# A minibinder for an Azoarcus SYLF domain

A tryptophan sits on a strand of the lipid-binding SYLF domain-containing protein from Azoarcus, offering a broad aromatic face to a partner. Glycine-rich segments and a short, greasy helix extend the site.

Target: MFPRSRTTLALLLLATASPTAQAADEAAQQRAEIHRMCDEALSTLYAARPTARTIVARSAGYGCFSGFGVSLLLGGAGARGMVRDNASGEVVYMNMGQASAGLDIGIKDYREVLVFRDRETIQRFVESGWQIAGTANATLRVSDRGLASEITEALRDPIAIYPMTRAGLAAGVAAGGRRYWRDEQIN

Starting binder, 86 residues: DAELDAQMEELRQKALRELGEAEGRRQFLNDRQEYRTFKQVFKFQREDAGGDPDDELTEAERAFLKRLLKLMQERVEELAEEKRRQ

This is the structural model for those sequences.
Amino acid sequence: MFPRSRTTLALLLLATASPTAQAADEAAQQRAEIHRMCDEALSTLYAARPTARTIVARSAGYGCFSGFGVSLLLGGAGARGMVRDNASGEVVYMNMGQASAGLDIGIKDYREVLVFRDRETIQRFVESGWQIAGTANATLRVSDRGLASEITEALRDPIAIYPMTRAGLAAGVAAGGRRYWRDEQIN
Amino acid sequence: DAELDAQMEELRQKALRELGEAEGRRQFLNDRQEYRTFKQVFKFQREDAGGDPDDELTEAERAFLKRLLKLMQERVEELAEEKRRQ
Repeated sequence: MFPRSRTTLALLLLATASPTAQAADEAAQQRAEIHRMCDEALSTLYAARPTARTIVARSAGYGCFSGFGVSLLLGGAGARGMVRDNASGEVVYMNMGQASAGLDIGIKDYREVLVFRDRETIQRFVESGWQIAGTANATLRVSDRGLASEITEALRDPIAIYPMTRAGLAAGVAAGGRRYWRDEQIN
Repeated sequence: DAELDAQMEELRQKALRELGEAEGRRQFLNDRQEYRTFKQVFKFQREDAGGDPDDELTEAERAFLKRLLKLMQERVEELAEEKRRQ
């Protein structure tokens, strides 16, 4: 008559959800959610603008960001996403924030895809915390007619930005005052 | 900032209590990430103005974060009510 091993197994099962293991699972889940968001954002972009598939494929890499939270009610905006280097496949998870947002990031279901012309730009973006100040270092892309010259124009500037919602490309986006930085928790 | 820390803990407990363990934890982690995002934005703003990014929060920054946490609590209440209606 040896019921003690079943009691011991029950106690071990209760101890399997340690705080450290739970934190690691949460980070992995958050990374997976960002990858799903990015796949959806690229799919939306390609459906709305088929030439973007070639642009992303020829680029040095791309980023995907999705807005979240309630800060819109205070005029702020936050987003979260990733940047991928096409050559290495390396991914860096990142945050974006703006304390005084315009219409560009205050839209419910806001998303954006960034396209990087060269690897030096990716490295600066993921290492140094990047501020987009107007059009000086990035070009905003919005819904258009899919013009053939669009591919050349998209790769002229270091960063091209495609703002969108889950439903499609969004119009008229002001780029000033946004900051992007490396996520401290999930990288 | 003991007051902000206490408000954050209150939000965590509220989310778990009103939304349950799984949904409440997910909501709290999302809200905490948004809160941390704006704390970091304020650091960048101080740095851009030539100041020390690690300086204490200004009264305006503290007010923003307090209002943000209150809106997050209200969102938890709304989500809990929506869940009860289903």

The structures and all effects on binding described here are computed, not measured.

The binder's helix 2 runs from the target's E26 past F68 and S71 to that tryptophan, W181, and nearby R179. Helix 3 lies against target V70, L73 and L74. Each variant carries binder mutations made on the baseline, the best design so far.

## L to V at position 29, F to V at 38

Our calculations indicate that these mutations disfavor complex formation. Binder F38 covers target S71, G76, A77 and A99, whereas valine only grazes S71. V29 keeps target E26 and adds Q30, so the missing ring is the likelier cause. The starting design remains the baseline.

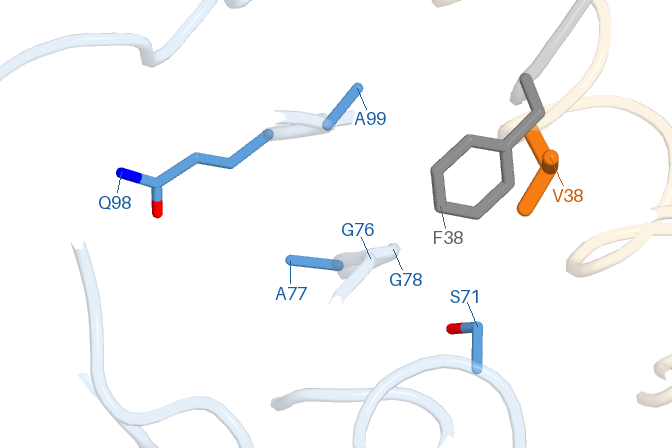
F to V at position 38 near target S71, G76, A77 and A99, with the old side chain gray, the new one orange and target residues blue. Here and below, any dashes link polar atoms that lie close in one sampled model; the text goes by what most predictions agree on, which may be fewer bonds.

## E to L at position 34, R to W at 75

Here the pair lowers predicted binding and is dropped. Binder E34 hydrogen-bonds to target S71 and the backbone of V70 and S71. Leucine cannot, and retains only target F68. Binder W75 leaves target V70 for F68 and K108, and the pose shifts. Either mutation could be responsible.

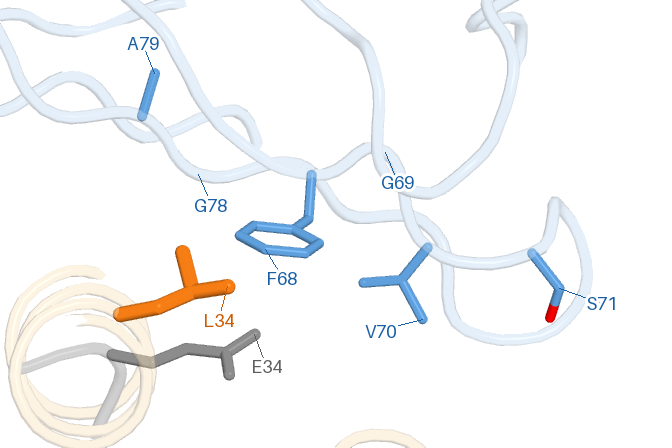
E to L at position 34, beside target F68, G69, V70 and S71.

## R to Y at position 25, F to W at 38, F to Y at 64

Should these mutations be adopted, the target is expected to be held about equally tightly. Binder W38 preserves most of the phenylalanine's footprint and hydrogen-bonds to target S71. Y25 trades a salt bridge with target E26 for a hydrogen bond, and Y64 stays on target L74. These aromatics appear tolerated, but the baseline stands.

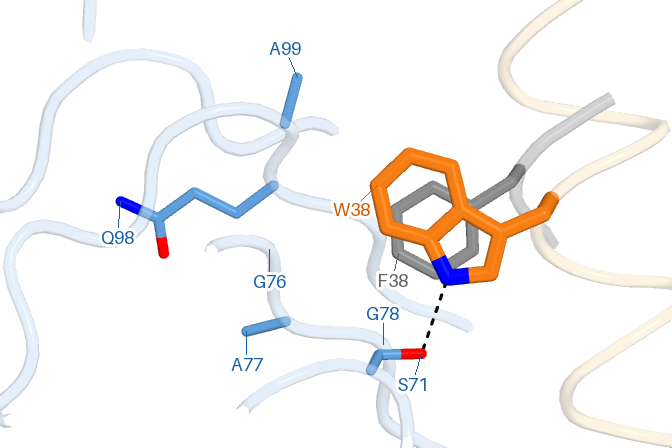
F to W at position 38, beside target S71, G76, A77 and A99.

## R to P at position 36, Q to M at 45

If this pair is engineered into the binder, the target is predicted to find it a far looser partner. The original residues only brush target Q185 and A99, yet the variant has no reliable placement and is discarded. Proline, which lacks a backbone NH, may disrupt helix 2.

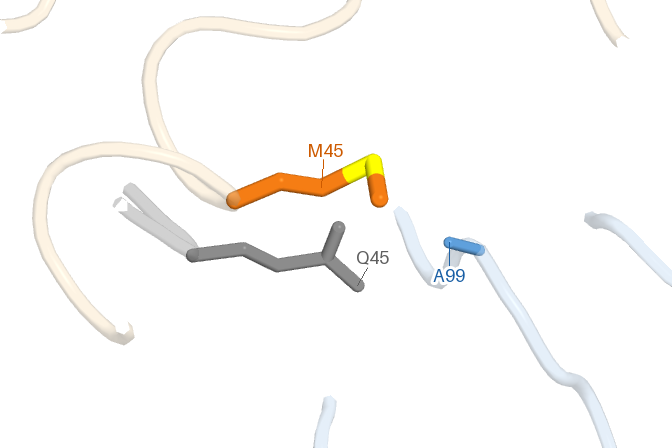
Q to M at position 45 near target A99, with the variant laid onto the earlier design's pose.

## F to N at position 44, M to L at 72

Flag on these mutations: a predicted affinity gain. Binder L72 rests against target V70, which methionine scarcely reaches. N44 keeps the phenylalanine's contact with target R179 but gives up W181. Elsewhere, binder E34 also settles against V70. A snugger fit there may contribute, though neither mutation is tested alone. This variant becomes the baseline.

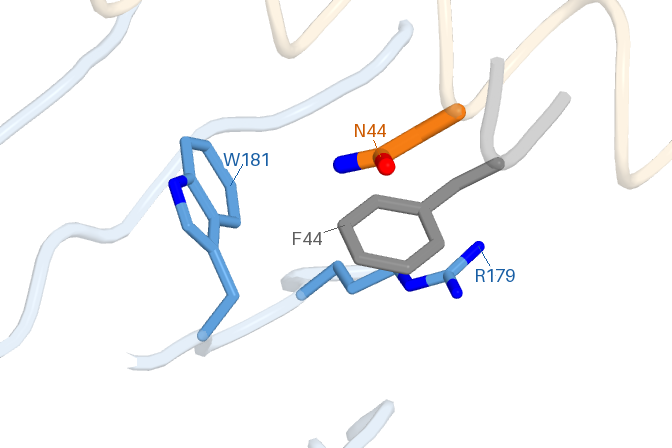
F to N at position 44, beside target R179 and W181.

## Q to V at position 40, Q to F at 45

Against the new baseline, this variant's computed binding is much worse. Binder V40 still touches target W181, and F45 now lies against A99. However, binder E34 and L68 both lose target V70. The bulky ring may unseat the binder, although these contacts explain the large drop only partly. Neither mutation is kept.

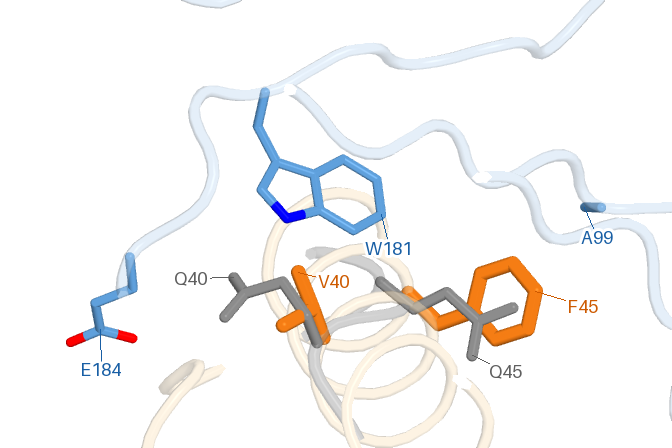
Q to V at position 40 and Q to F at 45, near target W181 and A99.

## R to K at position 26, F to M at 38, L to M at 68

Our calculations indicate that this set strongly disfavors the complex, so it is dropped. Binder M38 retains target S71 but uncovers G76, A77 and G78, whose exposed backbone probably suits a flat ring. Binder M68 loses target V70. K26 preserves the salt bridge to target E33 but sits near a like charge.

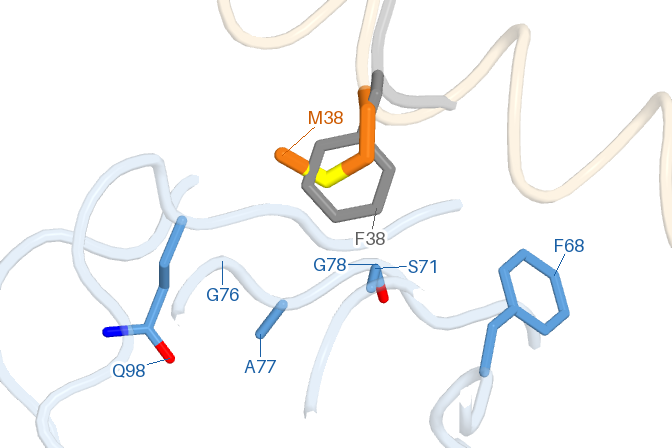
F to M at position 38, beside target S71, G76, A77 and G78.

## N to H at position 30, R to Q at 36, E to A at 74

Here modelled binding holds steady. Binder N30 hardly reaches target E33, while histidine brings a ring against target F68. Binder Q36 hydrogen-bonds to target Q185, which arginine simply leans on. Position 74 makes no lasting contact either way. The new interactions bring no net benefit, and the baseline is unchanged.

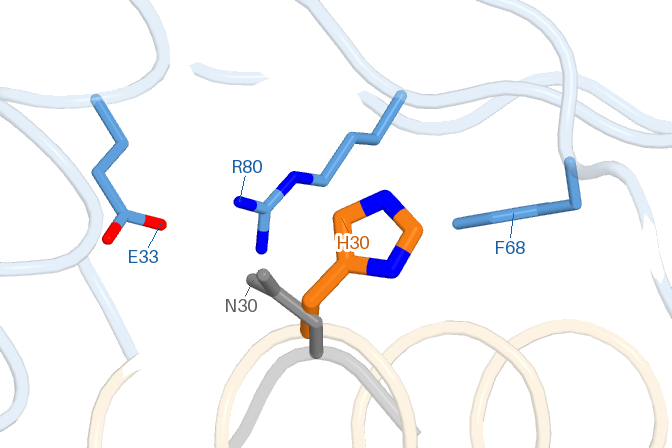
N to H at position 30, among target E33, F68 and R80.

## Q to W at position 40, L to S at 68, L to W at 71

Should this trio be adopted, the target is expected to be held far more weakly. In the baseline, binder L68 and L71 together cover target V70, S71, L73 and L74, and Q40 meets W181. The variant finds no dependable pose and is discarded. Serine plausibly removes needed hydrophobic surface, while the tryptophans may crowd the interface.

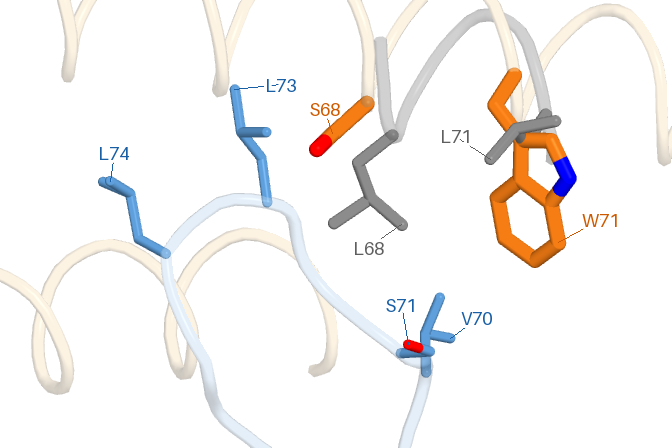
L to W at position 71 and L to S at 68, near target V70, S71, L73 and L74.

## N to H at position 30, T to V at 37, R to Q at 75

If these mutations are engineered in, the target is predicted to find the binder a tighter partner. Binder V37 keeps target F68 and W181 and adds N95. Replacing threonine's hydroxyl with a methyl probably suits these aromatic neighbors. H30 again meets target F68, and Q75 stays on V70 without arginine's charge. Histidine appeared earlier in a neutral variant, which hints at the other mutations without isolating either. All three enter the baseline.

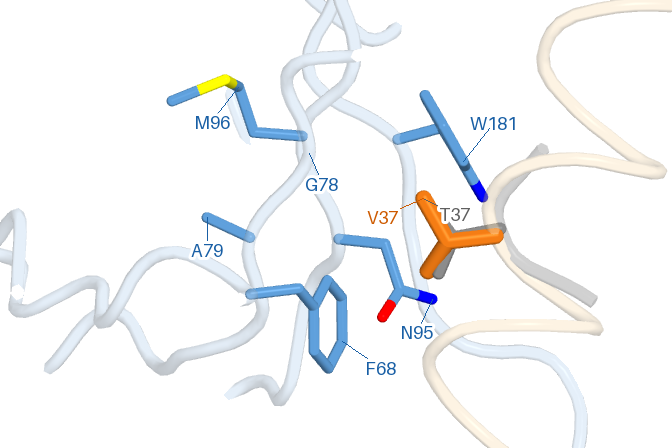
T to V at position 37, among target F68, N95 and W181.

## E to L at position 34, R to N at 36, V to H at 37

Flag on this set: a large predicted affinity loss. No convincing pose emerges, and the baseline stays. Leucine again removes binder E34's capacity to hydrogen-bond with target V70 and S71. Histidine may be too large and polar between target F68 and W181, while asparagine shortens the side chain facing Q185.

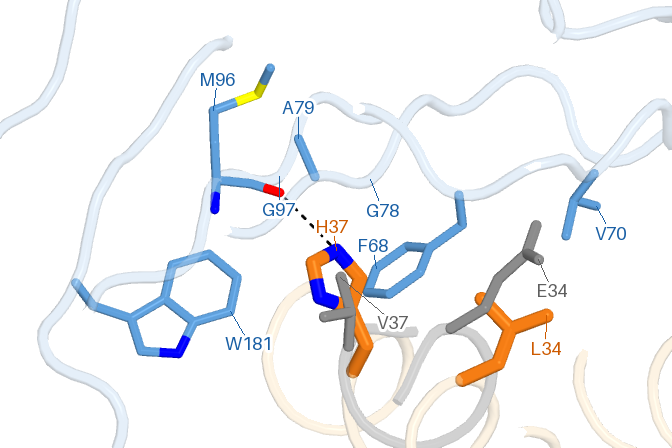
V to H at position 37 and E to L at 34, near target F68, V70 and W181.

## A to Q at position 22, R to N at 26, R to L at 32

Compared with the baseline, this variant's computed binding is much worse, and it is set aside. Binder L32 forfeits the salt bridge to target E26, N26 barely reaches target E33, and position 22 remains unengaged. Binder L29 also loses target E26, Q29 and Q30. Although binder R12 picks up E26, this acidic edge seems to need the original arginines.

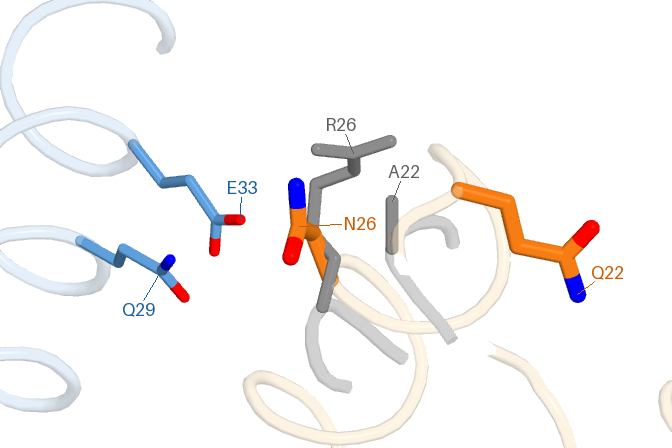
R to N at position 26 and A to Q at 22, near target Q29 and E33.

## L to Q at position 68, L to V at 71, Q to D at 75

Our calculations indicate that these mutations heavily disfavor complex formation. Binder Q68 and D75 only skim target V70, and the shorter V71 loses L73 and L74. Binder E34 also loses its hydrogen bond to target S71. Polar or undersized side chains apparently leave this greasy helix poorly covered. None is retained.

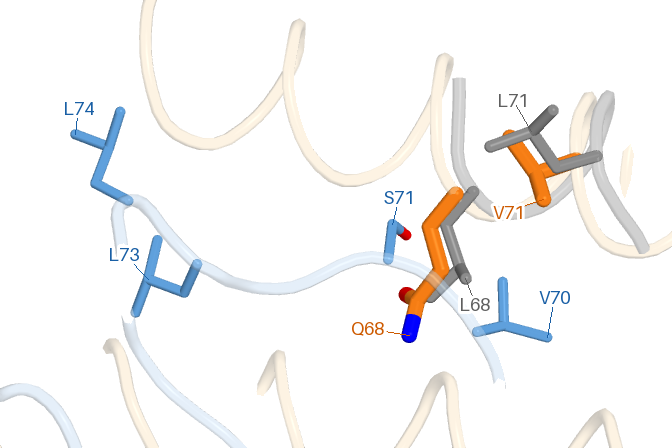
L to Q at position 68 and L to V at 71, facing target V70, S71, L73 and L74.

## D to E at position 48, F to M at 64, L to P at 68

Here predicted binding falls sharply, and the baseline holds. Binder E48 loses aspartate's salt bridge with target R179 despite having the same charge. M64 nearly leaves target L74. P68 exchanges target V70 and S71 for L74 and may distort helix 3, as binder E34 and F38 also lose packing against S71.

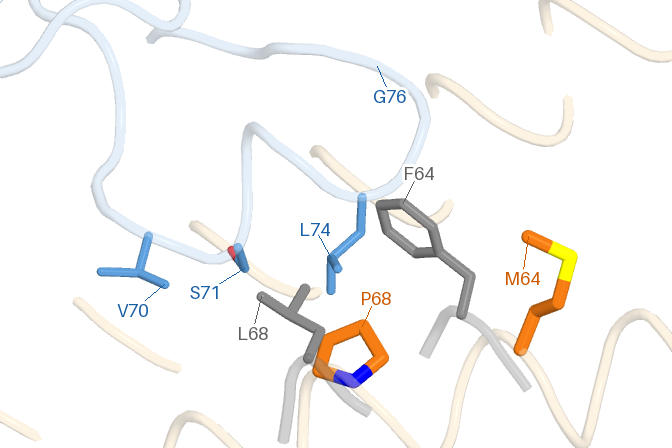
L to P at position 68 and F to M at 64, near target V70, S71 and L74.

## R to Q at position 26, R to S at 32, N to K at 44

Should these mutations be adopted, the target is expected to be held much more weakly, so they are dropped. Binder S32 cannot form the salt bridge to target E26, and Q26 only brushes target Q29 and E33. K44 still contacts target R179 but places positive charge beside it. Lost attraction and added repulsion may both contribute.

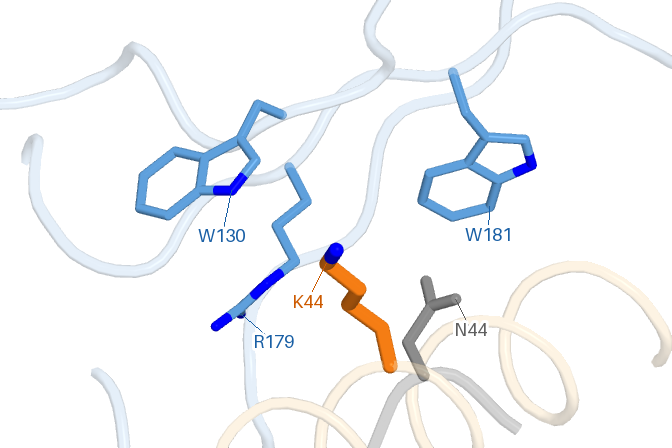
N to K at position 44, near target W130, R179 and W181.

## V to I at position 37, F to I at 38, Q to K at 45

If this set is engineered in, the target is predicted to find the binder a far looser partner. Binder I37 preserves valine's contacts, but I38 abandons target G76, A77 and G78, again suggesting that hydrophobicity cannot replace a ring. K45 loses glutamine's hydrogen bond to the backbone of target A99. The baseline is kept.

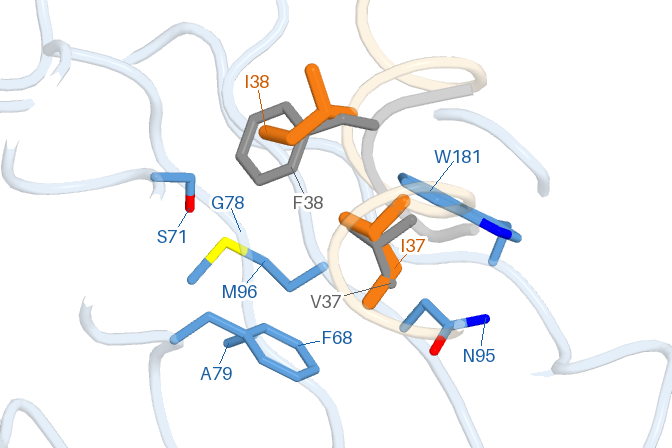
V to I at position 37 and F to I at 38, near target F68, S71, G78 and W181.

## L to Q at position 29, R to P at 67

Flag on this pair: a predicted affinity loss. Binder Q29 keeps target E26 and Q30 but loses the target's Q29. P67 still touches target L74, as arginine does. The small contact changes leave the cause uncertain, though proline may strain helix 3. Neither is carried forward.

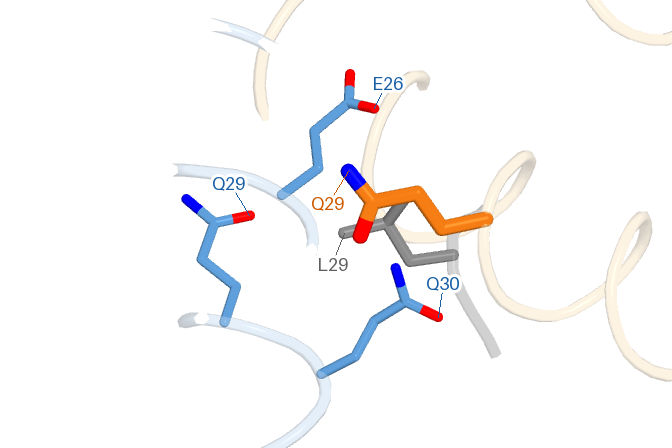
L to Q at position 29, beside target E26, Q29 and Q30.

## What the target asks of a binder

The best design combines F to N at position 44, M to L at 72, N to H at 30, T to V at 37 and R to Q at 75. Its modelled interface is confident, and its predicted binding is far better than the starting design's.

Final binder: DAELDAQMEELRQKALRELGEAEGRRQFLHDRQEYRVFKQVFKNQREDAGGDPDDELTEAERAFLKRLLKLLQEQVEELAEEKRRQ

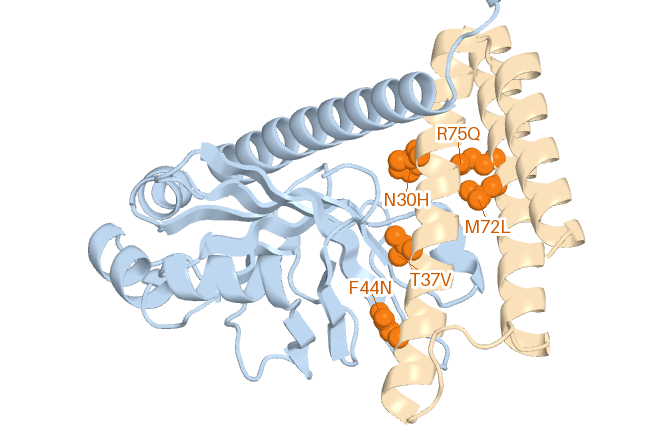
The final complex, with the target pale blue, the binder pale orange and side chains that differ from the start as orange spheres.

Because mutations come in groups, individual preferences remain inferences. On helix 2, the predictions favor an aromatic ring at 38 over target G76 to G78, glutamate at 34 to hydrogen-bond with V70 and S71, and a compact nonpolar residue at 37 between F68 and W181. On helix 3, they favor leucines at 68, 71 and 72 against the target's hydrophobic helix, with an aromatic at 64.

At the edges, they favor binder arginines at 26 and 32 facing target E33 and E26, and neutral N44 and acidic D48 beside target R179. Glutamines at 40 and 45 meet target W181 and the A99 backbone. They disfavor proline in either contact helix, aliphatic residues at 38, leucine at 34, polar residues at 68 and positive charge next to target R179.